The target is a pyridoxamine 5'-phosphate oxidase family protein from Actinomycetes.

Target sequence: MHPVTKLSEDESWRLLSSVALGRFVATIGTRIEIFPVNFVAQHRSILFRTAEGTKLITALMSDRVAFEADDHNIISGWSVIVRGTAELLESAADIAEAERAQLLPWTATVKRRYVRITPDEISGRYFVFGTAPD

Starting minibinder sequence: DDDDDDEEDFNFDEEEKKVLKKFKELLKIVKGGKLEDLIKAEREVLDIIEEWGDVYDPDEEITKRRRFLKRKGFKLKEEIKYRLEELANR

Here is the predicted structure of the unmutated complex.
Amino acid sequence: MHPVTKLSEDESWRLLSSVALGRFVATIGTRIEIFPVNFVAQHRSILFRTAEGTKLITALMSDRVAFEADDHNIISGWSVIVRGTAELLESAADIAEAERAQLLPWTATVKRRYVRITPDEISGRYFVFGTAPD
Amino acid sequence: DDDDDDEEDFNFDEEEKKVLKKFKELLKIVKGGKLEDLIKAEREVLDIIEEWGDVYDPDEEITKRRRFLKRKGFKLKEEIKYRLEELANR
């Protein structure tokens, strides 16, 4: 028995739907930046809301980005990484759909921007804590 | 309203009522079950969250009901975590 196993794409997307906090990862110049985001998995893509003018918006200039989310209990855990490209949603139709997404509360004092990560790769890992093989 | 619900003033359809009934059944298992029961319950909760937690509907009432169902799923996930910790400490 392996303490770490690979998840299928289907299972990876399934697990992403079960949590609401993840990490958007991108580069600005030579720096790697990590932004905690409230997200939803939607149409096999990642959707999250952010404030206009944030450092995160600058990070969208990256050629490729990554996203990670995970969860665990005392027995086992999982981690899913999505890689791809990020874009700001601009069309009224895309924004309206994003507004209906089930995202955690956000302060009303800032302009909302919606980012979608279009994946070209998804990988998931499942691991077991503290369980001896024998 | 059941033991751990906040509000039940929605007019749920028949399929949504089946999900709510399933949540009630799973909660009983979580409160009284053994390790393998909790592991199975966690998988069933994930299935429900995936199937019923998509709240992207232009009808606001449907969105509210789906959000409520997703929140119930999340609450049950947390209860399972606590129960697994209790069993692991025995």

Nothing here is measured; every structure and every effect on binding is a computed prediction.

With R to M at position 71 and A to Y at position 88 applied, predicted binding is enhanced. Both sit in the binder's helix 4. R71 has no stable partner, whereas methionine lies against target L103 and L104, a natural match for a nonpolar chain. Y88 keeps the alanine's contact with target I74. Either swap could be responsible, and both go forward in the parent, the design that the next step builds on.

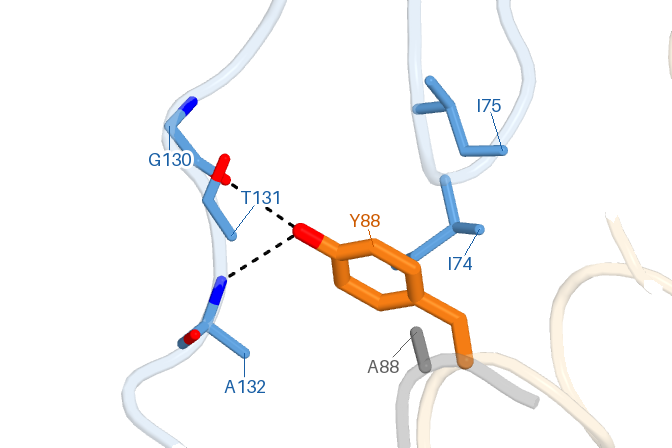
A to Y at position 88 near target I74 and I75, with the old side chain gray, the new one orange and target residues blue. Here and below, any dashes link polar atoms that lie close in one sampled model; the text follows the consensus of the predictions, so the two can differ.

For L to I at position 46, the computed call is a large improvement over the parent. Leucine, in helix 3, only grazes target R14, L15 and S18, while isoleucine settles against R14 and S18. Since the two are isomers, shape is the likely explanation: branching nearer the backbone seems to suit this target helix. I46 is kept.

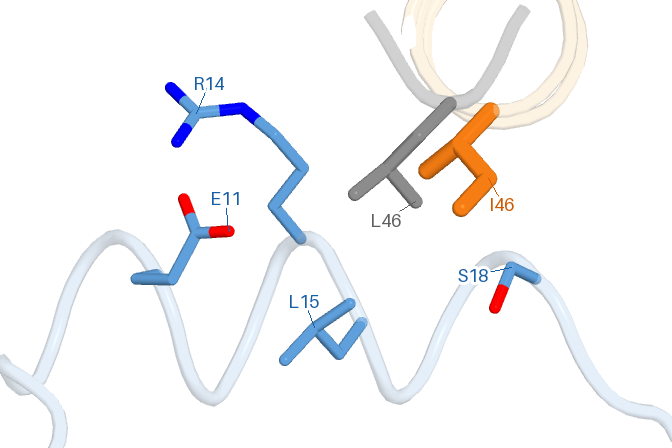
L to I at position 46, facing target R14, L15 and S18.

The predicted verdict on E to Q at position 42, D to Y at 57, R to L at 67 and F to S at 74 is much worse binding. No reliable pose emerges, so the new contacts cannot be read. In the parent, E42 hydrogen-bonds to target N73, R67 bonds to the target backbone at A101 and L103, and F74 covers target S18, V19, A20 and L104. Disturbing any of these could matter.

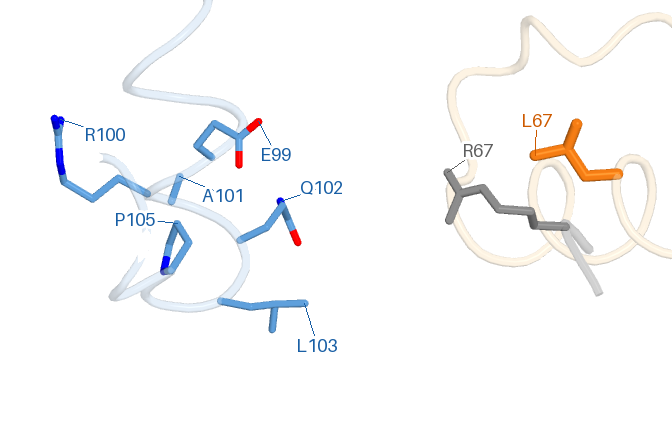
R to L at position 67, beside target R100 through L103.

Following E to Y at position 42, E to D at 50, R to A at 67 and F to M at 74, the modelled complex shows severely impaired binding. Y42 loses the hydrogen bond to target N73, A67 gives up the arginine's bonds, and M74 retains target V19 and A20 but not S18 or L104. D50 gains a hydrogen bond to target S17, but the losses apparently outweigh it.

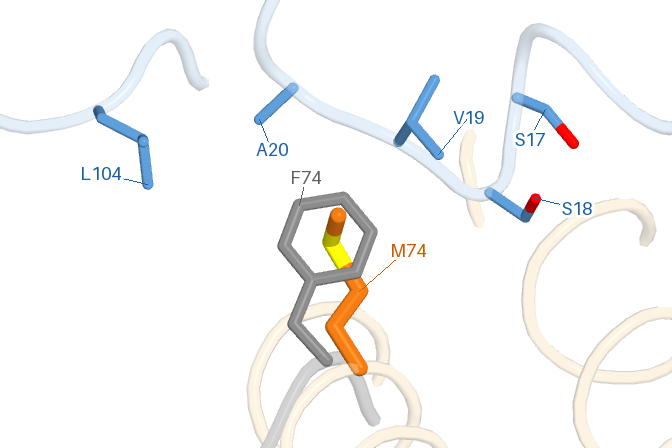
F to M at position 74, with target S18, V19, A20 and L104.

With T to Q at position 63 applied, binding is expected to be maintained. This helix 4 threonine rests against target R100; glutamine instead hydrogen-bonds to that residue's backbone and to target Q102. The new bonds may only repay the cost of displacing water. The parent keeps T63.

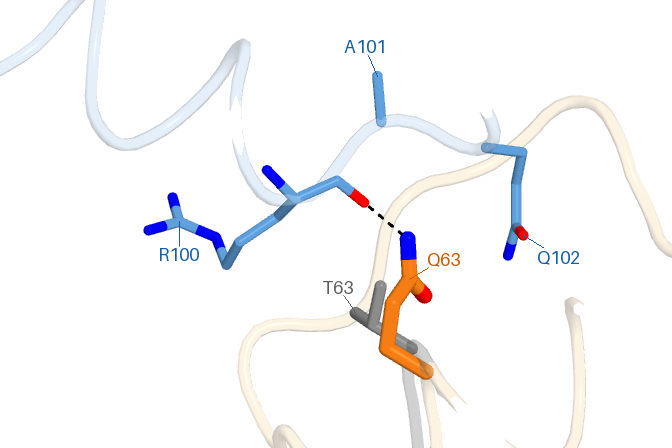
T to Q at position 63, near target R100, A101 and Q102.

For E to T at position 50 with R to K at 67, the computed call is weaker binding than the parent's. T50 touches target S17 but no longer reaches R14. K67 lies against target Q102 without the arginine's hydrogen bonds. That suggests positive charge alone cannot replace the branched guanidinium group, although this step does not separate the swaps.

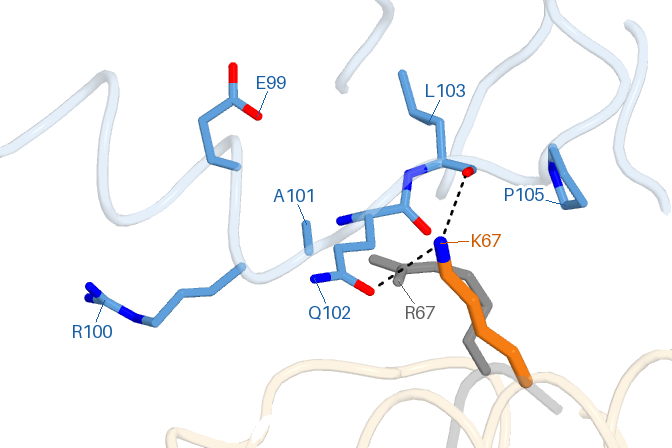
R to K at position 67, alongside target A101, Q102 and L103.

The predicted verdict on M to L at position 71 is steady binding. Leucine only brushes target L104, which methionine contacts more fully, and a few contacts elsewhere lapse. A snug fit here seems dispensable, but with nothing gained, M71 stays.

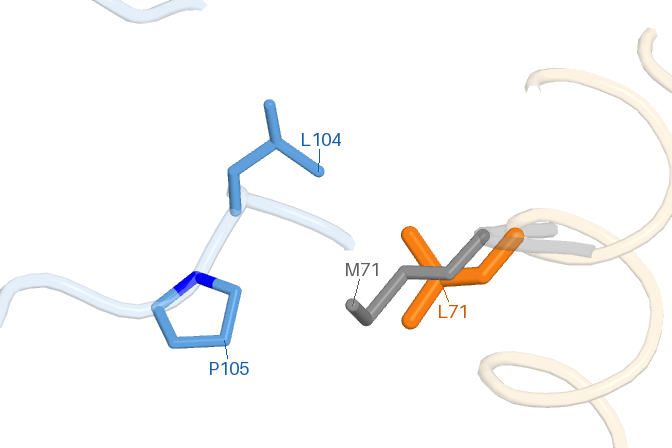
M to L at position 71, next to target L104 and P105.

Following R to Y at position 66 and F to Y at 74, the modelled complex shows impaired binding. Binder position 66 hardly reaches target Q102 either way. Y74 keeps the phenylalanine's partners and adds a hydrogen bond to the backbone of target V19. These local contacts do not explain the decline, though elsewhere binder Y56 and T63 lose touch with target E97 and R100, respectively.

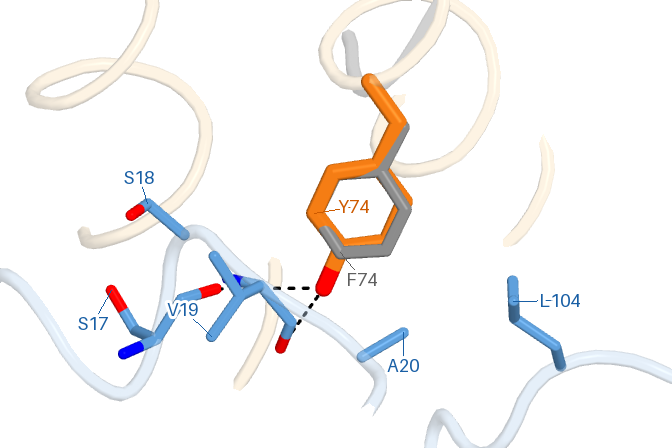
F to Y at position 74, against target S18, V19, A20 and L104.

With I to H at position 49 applied, predicted binding is reduced. Both side chains merely skim target S17 and S18 from helix 3, so the contacts offer no clear reason. Histidine's greater polarity may suit the site poorly.

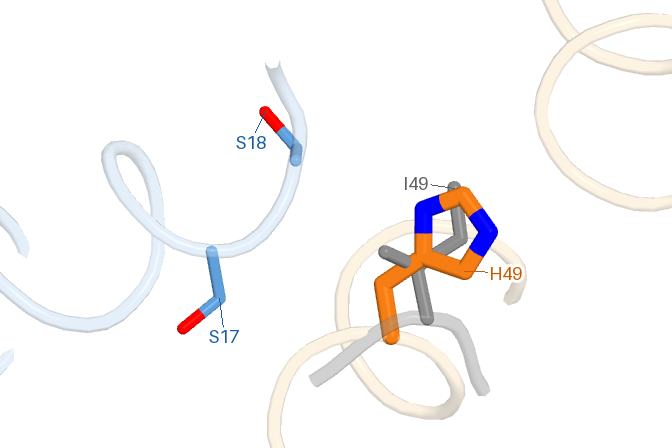
I to H at position 49, near target S17 and S18.

For L to I at position 35, I to M at 49, E to D at 50 and E to A at 85, the computed call is an improvement over the parent. The longer M49 reaches target S18, and D50 adds a hydrogen bond to target S17 while staying against R14. I35 loosens the contact with target I75, and position 85 remains at the fringe of target I74. The closer fit at 49 and 50 is a plausible cause, though none is isolated. All four swaps enter the parent.

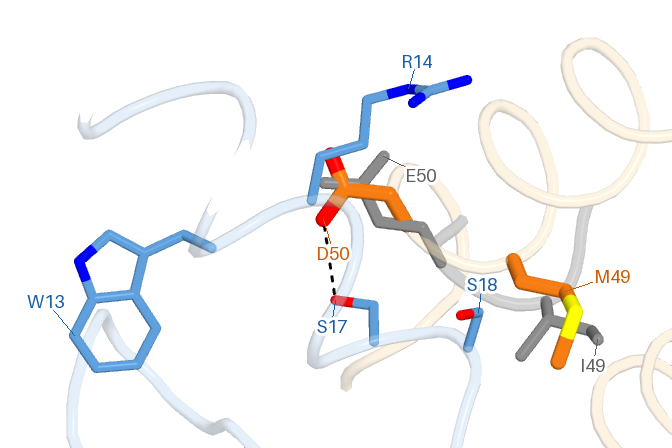
E to D at position 50 and I to M at 49, with target W13, R14, S17 and S18.

The predicted verdict on M to V at position 71, F to I at 74, K to G at 81 and A to M at 85 is far worse binding. V71 and I74 largely withdraw from the target patch formed by S18, V19, L103 and L104. Glycine removes the salt bridge to target D71 and may also destabilize helix 4, while M85 gains no real purchase on target I74.

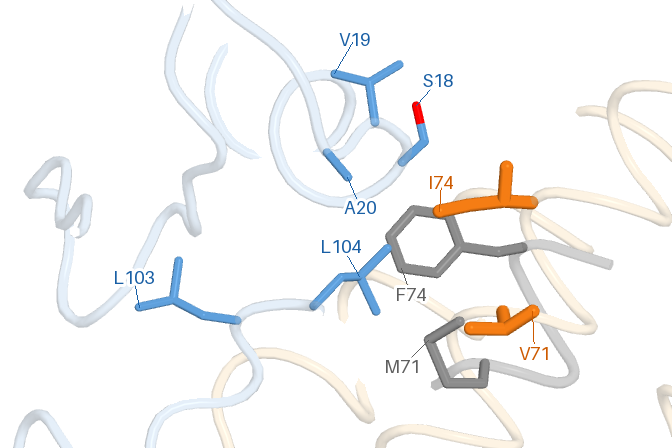
F to I at position 74 and M to V at 71, near target S18, V19, L103 and L104.

Following R to N at position 43, I to L at 46, D to R at 50 and E to F at 60, the modelled complex shows greatly impaired binding. N43 hydrogen-bonds to target R14 but forfeits a salt bridge to target E11. L46 undoes the earlier favorable swap and loses target L15. R50 trades the hydrogen bond to target S17 for contact with W13 and a position near the like-charged target R44. F60 scarcely meets target R100, where the glutamate rests. Several penalties probably add up.

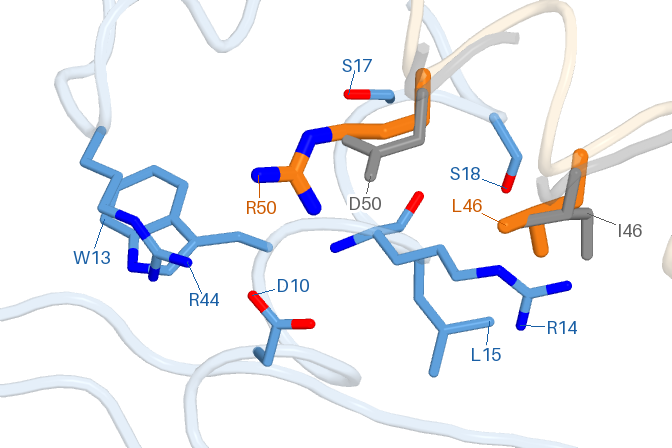
D to R at position 50 and I to L at 46, with target R14, L15, S17 and R44.

With V to P at position 55 applied, binding is expected to hold level. This loop valine touches target A101 and L103, whereas proline finds no lasting partner, and the backbone bonds from binder D57 and P58 to target R100 disappear. Those contacts may be worth little, or a new bond from binder R67 to the target A101 backbone may compensate. V55 stays.

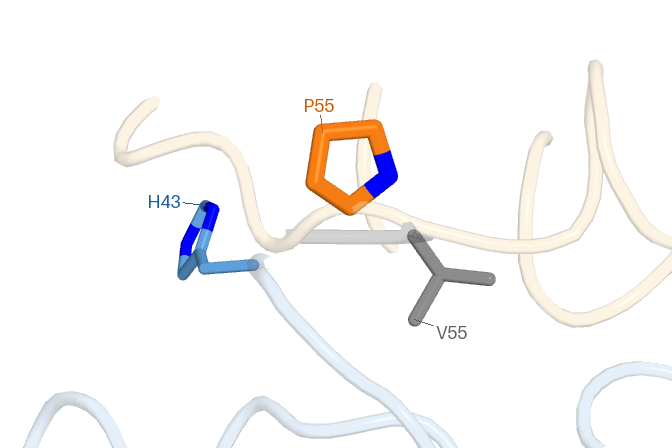
V to P at position 55 near target H43, with the old binder laid onto the new pose.

For D to P at position 2, the computed call is no change from the parent. Neither residue engages the target from this N-terminal loop, and the swap is not kept.

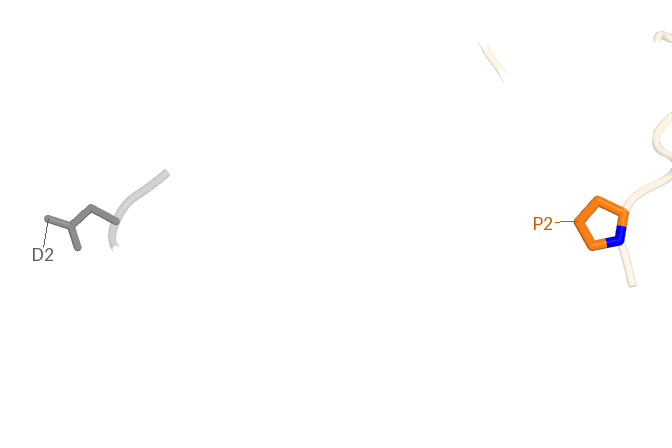
D to P at position 2, with the old binder laid onto the new pose and no target residue close enough to draw.

The predicted verdict on D to K at position 57 is steady binding. The loop loses this residue's backbone hydrogen bond to target R100, and lysine makes no persistent contact, while binder R67 and F74 pick up contacts elsewhere. Even a charge reversal seems tolerable here, but the parent keeps D57.

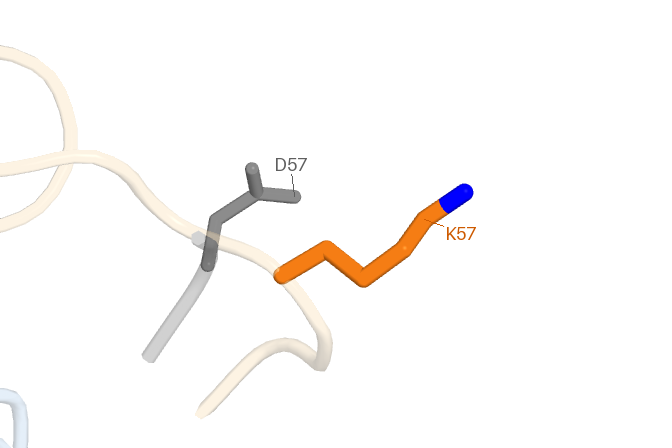
D to K at position 57, with no target residue close enough to draw.

Following I to R at position 46, the modelled complex shows sharply impaired binding. Arginine still meets target L15 and S18 but loses R14, and the binder's loop sheds contacts with target R100 and A101. A long cation is probably ill suited to a site that favors compact nonpolar packing and has a target arginine beside it.

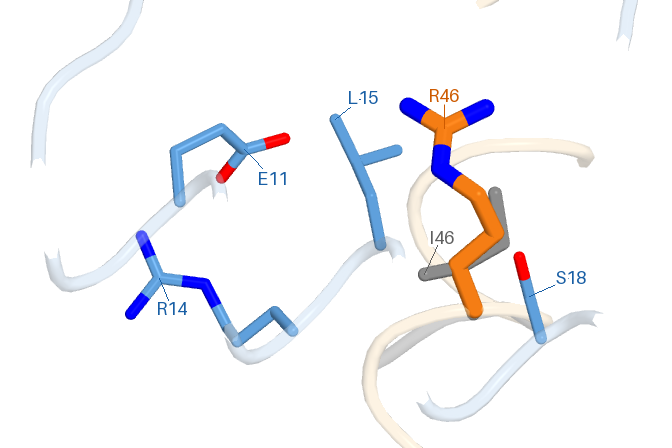
I to R at position 46, facing target E11, R14, L15 and S18.

With D to R at position 50 and Y to D at 88 applied, predicted binding is reduced. R50 forms a salt bridge with target D10, but loses the hydrogen bond to target S17 and again approaches target R44. D88 keeps target I74 and loses I75, leaving a carboxylate against a greasy surface. Either mismatch could contribute.

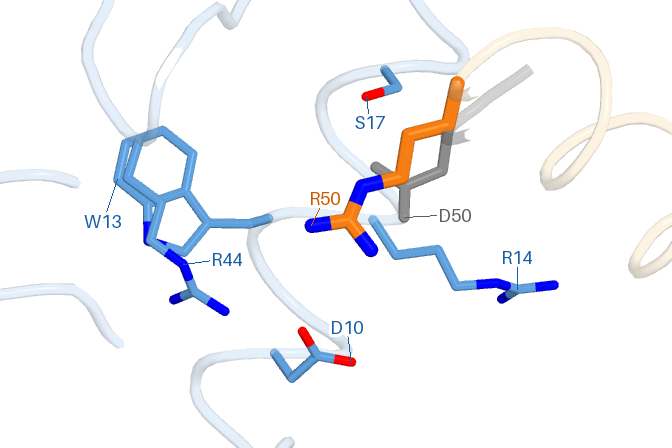
D to R at position 50, among target D10, R14, S17 and R44.

For F to Y at position 74 alone, the computed call is essentially no change from the parent. The ring stays on target S18 and V19, exchanging L103 for A20 and L104, so either aromatic seems to serve. This casts suspicion on Y66 in the earlier paired step, although the parent has changed since. F74 is retained.

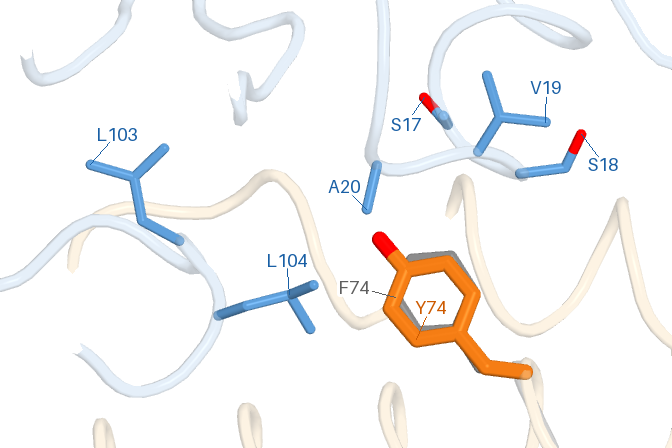
F to Y at position 74, with target S18, V19, A20, L103 and L104.

The predicted verdict on D to N at position 54 with L to A at 84 is much worse binding. In the loop, N54 gains a hydrogen bond to target S17, where aspartate only skirts target Q42 and H43. In helix 4, alanine loses the leucine's contact with target N73, and binder I39 also leaves target I75. Lost bulk at 84 is a tempting explanation, but the two swaps cannot be separated.

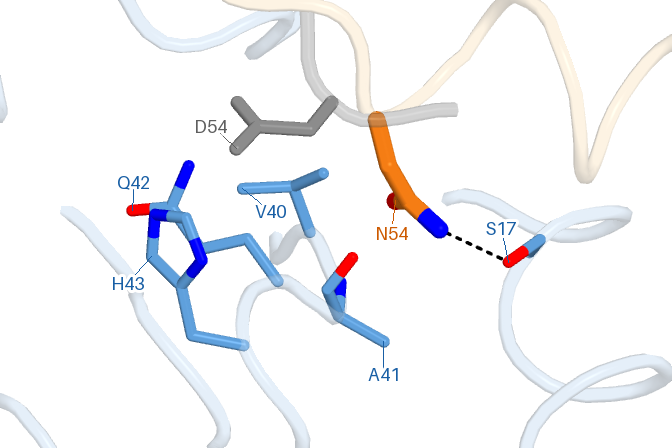
D to N at position 54, near target S17, Q42 and H43.

The best design is the parent established at the tenth step, carrying I35, I46, M49, D50, M71, A85 and Y88. It is predicted to bind far better than the start, with a confidently modelled interface.

Final sequence: DDDDDDEEDFNFDEEEKKVLKKFKELLKIVKGGKIEDLIKAEREVIDIMDEWGDVYDPDEEITKRRRFLKMKGFKLKEEIKYRLAELYNR

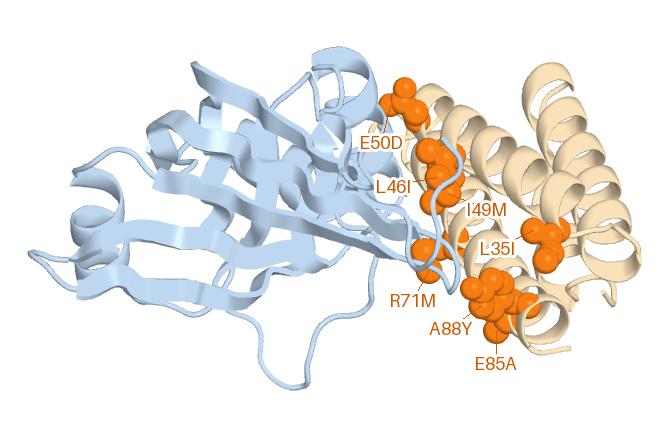
The whole final complex, with the target pale blue, the binder pale orange and side chains that differ from the start as orange spheres.

The predictions favor a binder whose helix 3 fits closely against target R14, L15, S17 and S18. The clearest preference is isoleucine at binder position 46, well ahead of leucine or arginine. Around it, the favored design has methionine at 49, a short hydrogen-bond acceptor at 50, and salt bridges from binder R43 and D47 to target E11 and R14.

On helix 4, where the evidence comes mostly from grouped swaps, the predictions favor arginine at 67 to bond with the target backbone, a nonpolar chain at 71 near target L104, and an aromatic ring at 74 over target S18 and V19. Binder K77 and K81 pair with target D71, while L84 and Y88 supply bulk against target N73 through I75.

The things to avoid are arginine at 46, histidine at 49, probably arginine at 50, and combinations that trim the helix 4 contact residues. The swaps tried at binder positions 2, 55, 57 and 63 make little predicted difference, and an extra hydrogen bond is no guarantee of a gain.